Client: A tryptophan on a helix marks this site on a VHS domain-containing protein from Astyanax mexicanus. The binder is a nanobody, numbered sequentially along its chain.

Target: MEFLIGNPFSTPVGQRIEYATSSSLPSEDWGLNMEICDIVNETEEGPKDAVRAIKKRIVGNRNFREVMFALTVSSFLYSLHSS

Starting nanobody: DVQLVESGGGVVQPGGSLRLSCVASGYTGSFLVAGWYRQAPGKEREKVAHINYDGGTEYADSAKGRFTISRDESKNTVYLQMNSLRPEDTAAYYCRAALYGVVTSYWGQGTLVTVSS

Computed backbone of the complex, before any changes:
Amino acid sequence: MEFLIGNPFSTPVGQRIEYATSSSLPSEDWGLNMEICDIVNETEEGPKDAVRAIKKRIVGNRNFREVMFALTVSSFLYSLHSS
Amino acid sequence: DVQLVESGGGVVQPGGSLRLSCVASGYTGSFLVAGWYRQAPGKEREKVAHINYDGGTEYADSAKGRFTISRDESKNTVYLQMNSLRPEDTAAYYCRAALYGVVTSYWGQGTLVTVSS
């Protein structure tokens, strides 16, 4: 249940983050990670939407593969925005 | 003024080899992730290979065992070594990359590879 902002996976970037962090992936999907980068930059809400989706995958989640992939996505996006 | 510049395409006989290069012009940092895609006439663009900042690689099934992605950090360049080329490898090959400190990804303009007997 999303209390204030709806389902974080229902936004354009959130949907890609859900796919890129699925435990069914054999390994990190760097093509999806680059698509996430592009979608984040398409709207002013993109960065905020990405943070919400990443947090949903990490906070309180016992599926370690989902958490690991989400940390990779987070690290990737951080590296793009660090000067 | 950052751009990806591909080179190394050309016409080759089946069984031949080509080495594609992609350089990040106007950028002095490092690749975070880089890769090669291809688009054959009448087909959709498809992933060929990726290499990430720690050297991890990923290949499409059609490329495994024949193609090798690598990078030269000193030249800010990514390579695709293509061996045992087949007519079905004929395509425009595009470099795609994410760069440290740059918020968007980039595509190159493409280099043509033709494999014909």

Consultant: Every structure here is predicted, and every verdict on binding is computed from those structures rather than measured.

Client: The first round is V102R, in CDR3, where the valine's backbone hydrogen-bonds to that of target Leu80. Is this a predicted gain-of-affinity substitution?

Consultant: Yes, predicted affinity improves greatly, and V102R enters the working design. Arginine keeps that bond, and binder Gly101 adds a backbone bond to target Leu80. Binder Val103 loses its hydrogen bond to target Asn41, while binder Glu58 no longer sits near the like-charged target Asp29. The loop may settle better, though no arginine side-chain contact explains the gain.

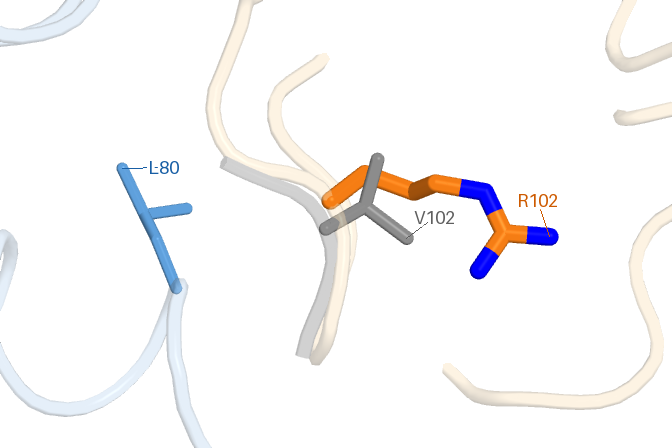
V102R beside target Leu80, with the old side chain gray, the new one orange and target residues blue. In every panel, a dashed line is a polar contact in that particular model; some don't hold up in repeat predictions, and the text doesn't count them.

Client: Binder Gly101 bonds backbone to backbone with target Leu80 and Ser82. Is predicted binding increased, decreased or unchanged by G101H?

Consultant: Essentially unchanged, so glycine stays. Histidine bonds to the backbone of target Ser79 instead and rests against Ser82, apparently an even trade.

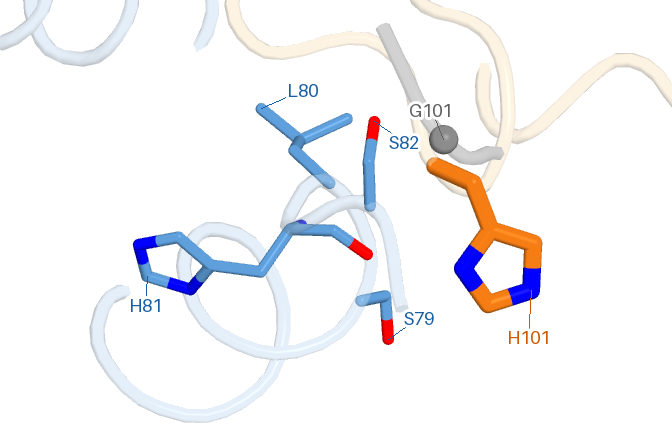
G101H with target Ser79, Leu80, His81 and Ser82.

Client: Arg96 in CDR3 forms a salt bridge with target Asp38, lies against Met34 and hydrogen-bonds to Gly31's backbone. Would R96M make modelled binding better or worse?

Consultant: Far worse, with no reliable placement of the nanobody. Methionine is long but uncharged, so the loss of arginine's polar contacts is the likely cause.

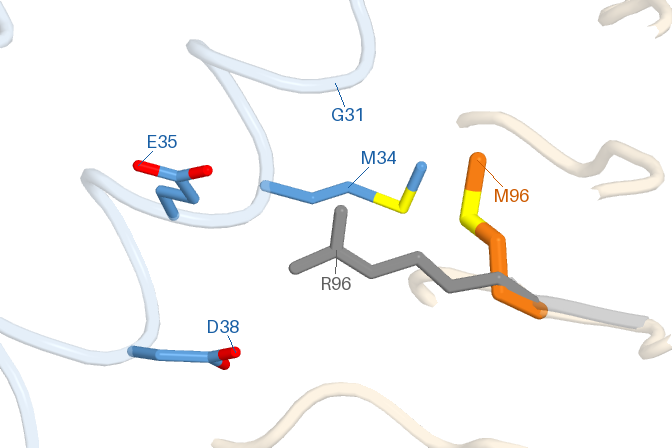
R96M overlaid on the working design's pose, with target Gly31, Met34, Glu35 and Asp38.

Client: Glu58 in CDR2 only grazes target Ser27, Glu28 and Trp30. Is the E58M variant predicted to bind more tightly than the working design?

Consultant: No, much less tightly, and its modelled position is uncertain. Such light contacts don't explain so large a loss.

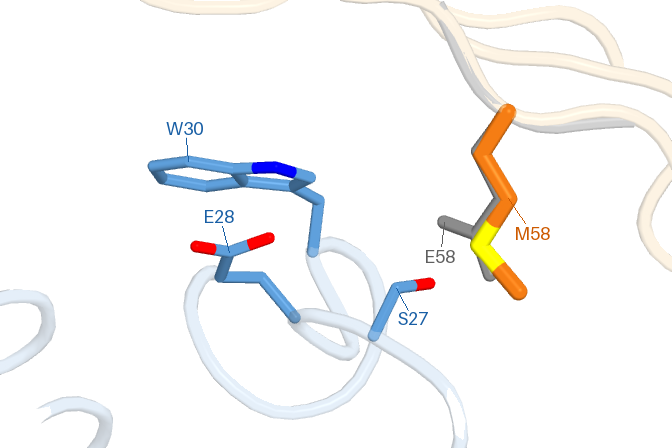
E58M overlaid on the working design's pose, with target Ser27, Glu28 and Trp30.

Client: Ser105 in CDR3 touches target Met34 and hydrogen-bonds to Asp38 through both backbone and side chain. Would S105R make a stronger or weaker candidate?

Consultant: Much weaker, the prediction suggests, and no convincing complex emerges. Arginine could pair with an aspartate in principle, but probably cannot fit where serine sits.

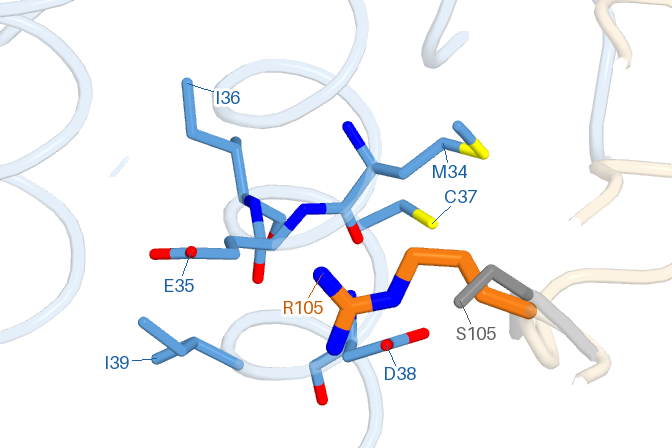
S105R overlaid on the working design's pose, with target Met34 through Ile39.

Client: R96T replaces the binder arginine that reaches target Gly31, Met34 and Asp38. Is a gain in affinity expected?

Consultant: No, predicted affinity falls sharply, with no dependable pose. Threonine can hydrogen-bond, but it is neutral and probably too short to reach target Asp38.

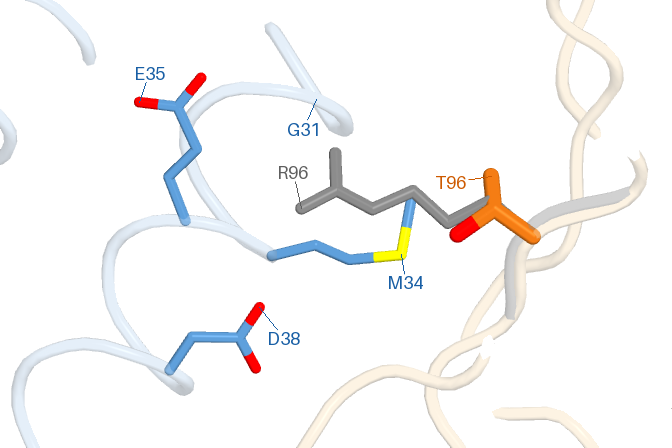
R96T overlaid on the working design's pose, with target Gly31, Met34, Glu35 and Asp38.

Client: R96Y puts an aromatic ring in place of that same salt-bridging arginine. How would you classify its effect on predicted binding?

Consultant: Greatly decreased, and the docking is unresolved. Tyrosine offers bulk and a hydroxyl, which apparently cannot stand in for a flexible, positive side chain.

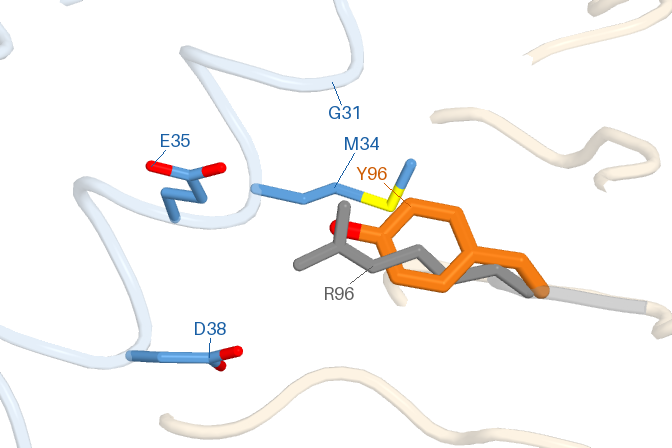
R96Y overlaid on the working design's pose, with target Gly31, Met34, Glu35 and Asp38.

Client: Val103 in CDR3 nestles against target Asn41 and His81. Hypothetically, would V103F make the binder better or worse?

Consultant: Far worse in the prediction, which finds no trustworthy arrangement. The ring may be too large for the space between those target residues.

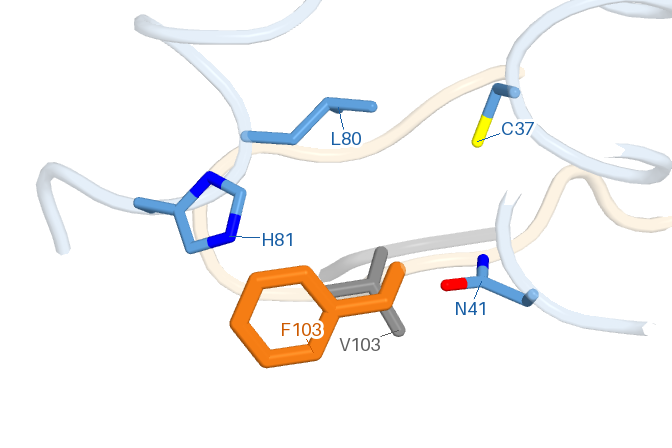
V103F with target Cys37, Asn41, Leu80 and His81.

Client: S105F removes the binder hydroxyl that bonds to target Asp38. Is this variant expected to bind more tightly than the working design?

Consultant: No, about as tightly, so serine stays. The modelled nanobody adopts a different pose, with phenylalanine against target Asn33, Met34, Cys37 and Phe76. New nonpolar packing may offset the lost hydrogen bonds, but that doesn't show that a ring fits the original pose.

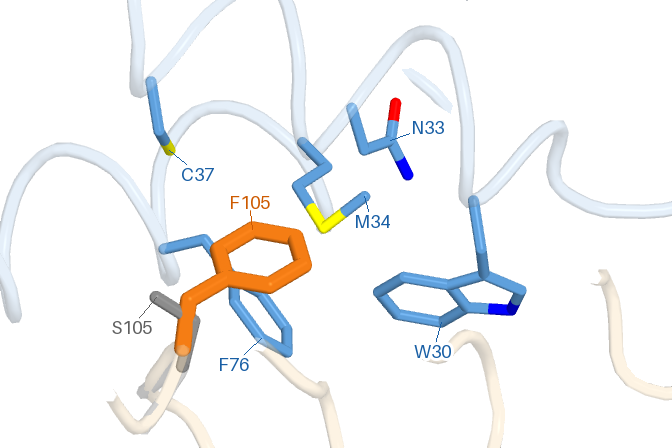
S105F with target Trp30, Asn33, Met34, Cys37 and Phe76, the working design overlaid on the variant's pose.

Client: S105T keeps a hydroxyl where the binder's serine meets target Met34 and Asp38. A stronger candidate or a weaker one?

Consultant: Weaker, by prediction. Threonine retains the hydrogen bonds to target Asp38 and presses against Met34, Cys37 and Asp38, but binder Glu58 again approaches target Asp29. The extra methyl may nudge the nanobody into a less favorable position.

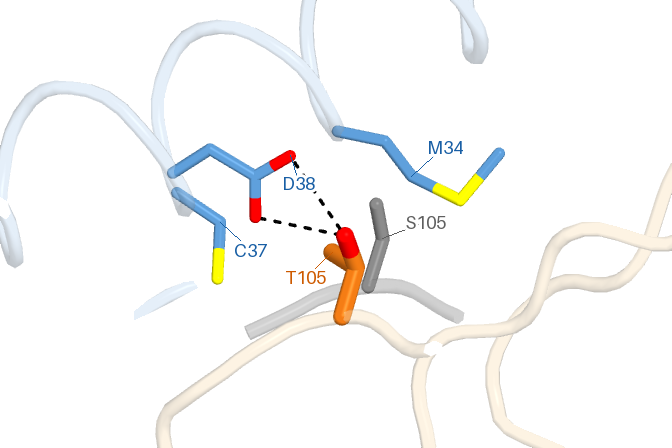
S105T with target Met34, Cys37 and Asp38.

Client: R96L puts leucine where the binder's arginine lies along target Met34 and pairs with Asp38. Does computed affinity rise?

Consultant: No, it drops steeply, leaving no credible pose. Leucine could suit the target's methionine, but like the methionine, threonine and tyrosine replacements it lacks a charge, which points to the salt bridge as the shared loss.

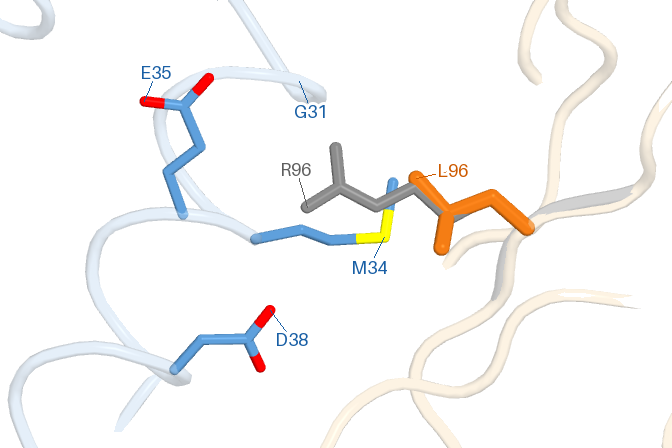
R96L overlaid on the working design's pose, with target Gly31, Met34, Glu35 and Asp38.

Client: Tyr100 in CDR3 leans on target Ser79. Does Y100N leave predicted binding increased, decreased or unchanged?

Consultant: Decreased, by a lot. Asparagine merely brushes target Ser79 and Ser82. Binder Val103 regains its bond to target Asn41, but binder Ser105 loses its packing against target Met34, and binder Glu58 nears target Asp29. The ring may help seat the whole loop.

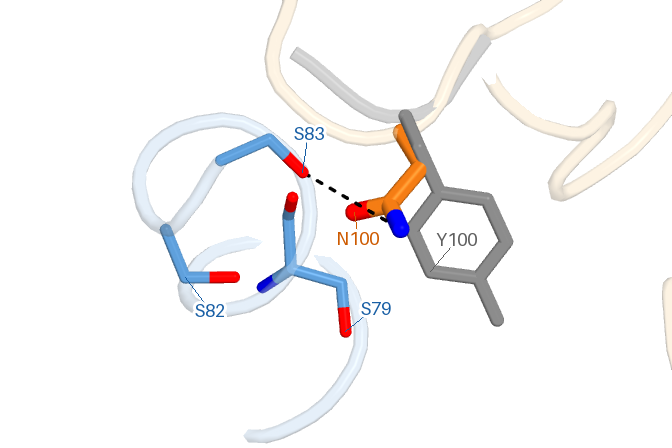
Y100N with target Ser79, Ser82 and Ser83.

Client: Y100G strips away that side chain resting on target Ser79. Would you expect better or worse binding?

Consultant: Much worse, and the prediction cannot place the nanobody with confidence. Glycine, like asparagine, gives up the ring's packing, and it may also loosen the loop.

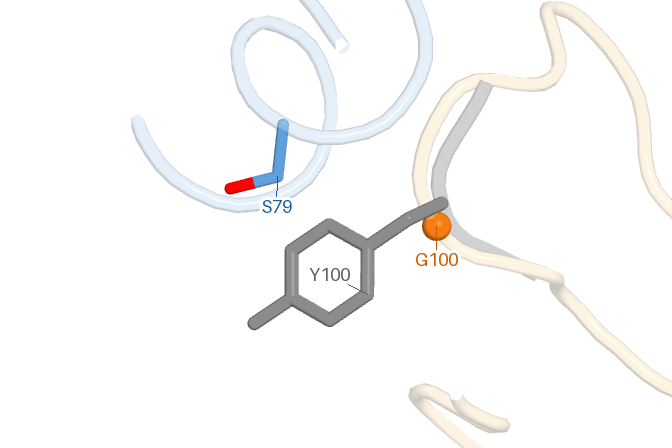
Y100G with target Ser79.

Client: Leu32 in CDR1 sits against target Phe76, Ser79 and Leu80. Does the L32F variant bind more tightly in the model?

Consultant: No, far less tightly, with no well-defined complex predicted. Phenylalanine is hydrophobic too, so its larger, rigid ring is the likely problem on this mostly nonpolar patch.

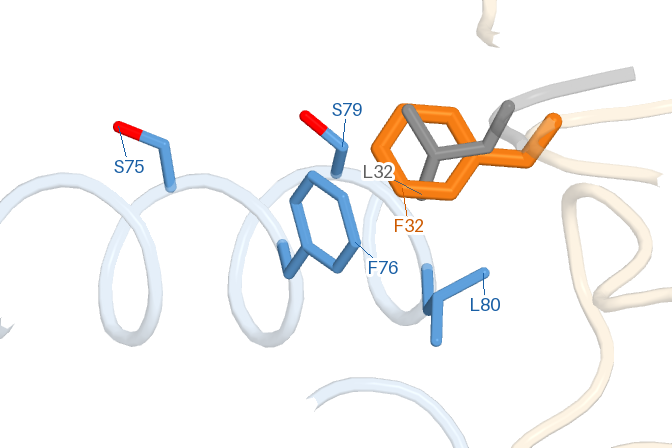
L32F with target Ser75, Phe76, Ser79 and Leu80.

Client: Asn52 in CDR2 contacts target Trp30. Would N52S give a stronger or weaker candidate?

Consultant: Stronger, it seems from the prediction, and N52S joins V102R in the working design. Serine still touches target Trp30. A smaller side chain may accommodate the broad indole more easily, though the contacts don't settle why.

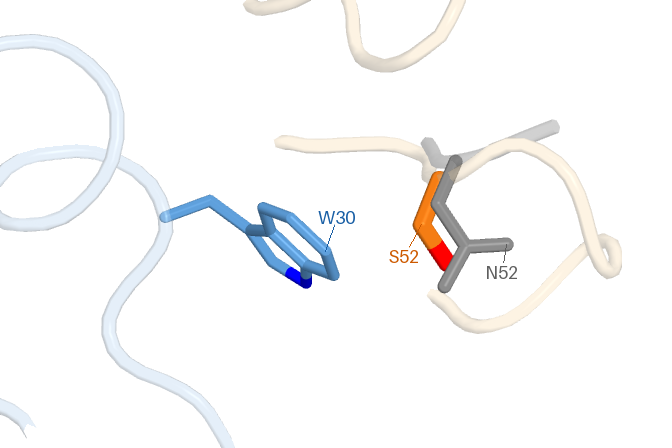
N52S with target Trp30.

Client: L32I reshapes the binder leucine facing target Phe76, Ser79 and Leu80. Does this round bring a predicted gain in affinity?

Consultant: Yes, predicted affinity improves, and the substitution is kept. Isoleucine meets the same target residues. It matches leucine in size but branches nearer the backbone, perhaps fitting more snugly without phenylalanine's bulk.

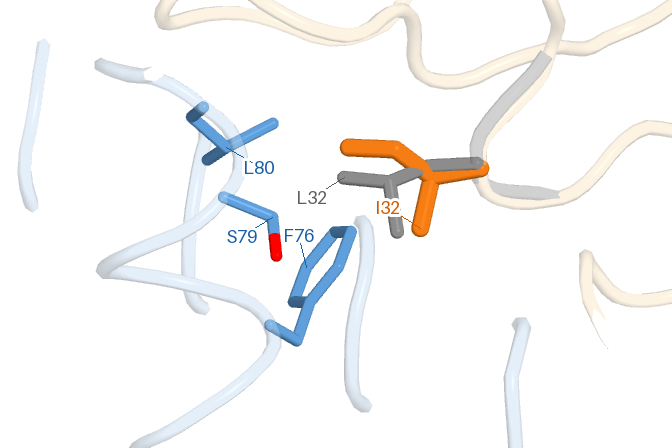
L32I with target Phe76, Ser79 and Leu80.

Client: Which design comes out best overall?

Consultant: L32I/N52S/V102R, which is predicted to bind far better than the starting nanobody and has a confidently modelled interface.

Its sequence: DVQLVESGGGVVQPGGSLRLSCVASGYTGSFIVAGWYRQAPGKEREKVAHISYDGGTEYADSAKGRFTISRDESKNTVYLQMNSLRPEDTAAYYCRAALYGRVTSYWGQGTLVTVSS

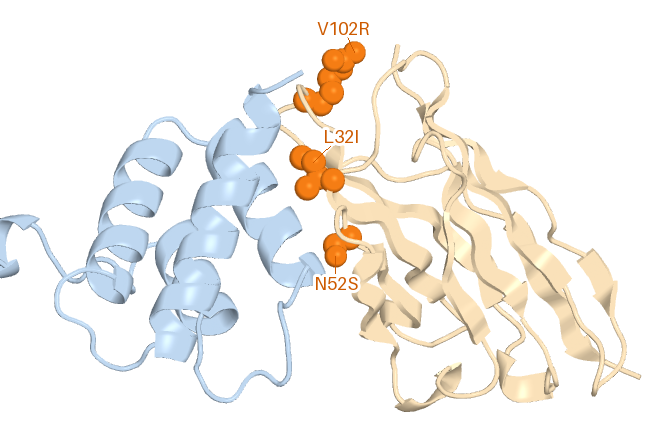
The whole final complex, with the target pale blue, the binder pale orange and the L32I/N52S/V102R side chains as orange spheres.

Client: So what does this target want from a binder?

Consultant: The predictions favor polar partners for target Asp38: a salt bridge from binder Arg96, and hydrogen bonds from Thr104 and the small Ser105. Nearby, binder Val33, His50, Ser52 and Tyr53 gather around target Trp30, while binder Ala98 covers target Met34 and Phe76. A medium, branched side chain, binder Ile32, suits target Phe76 and Leu80.

They also favor backbone pairing from binder Gly101 and Arg102 to the target around Leu80, flanked by the binder's aromatic Tyr100 and compact Val103. They argue against neutral replacements for binder Arg96, phenylalanine at 32 or 103, arginine or threonine at 105, shrinking Tyr100, and swapping Glu58 for methionine, however marginal its contacts look.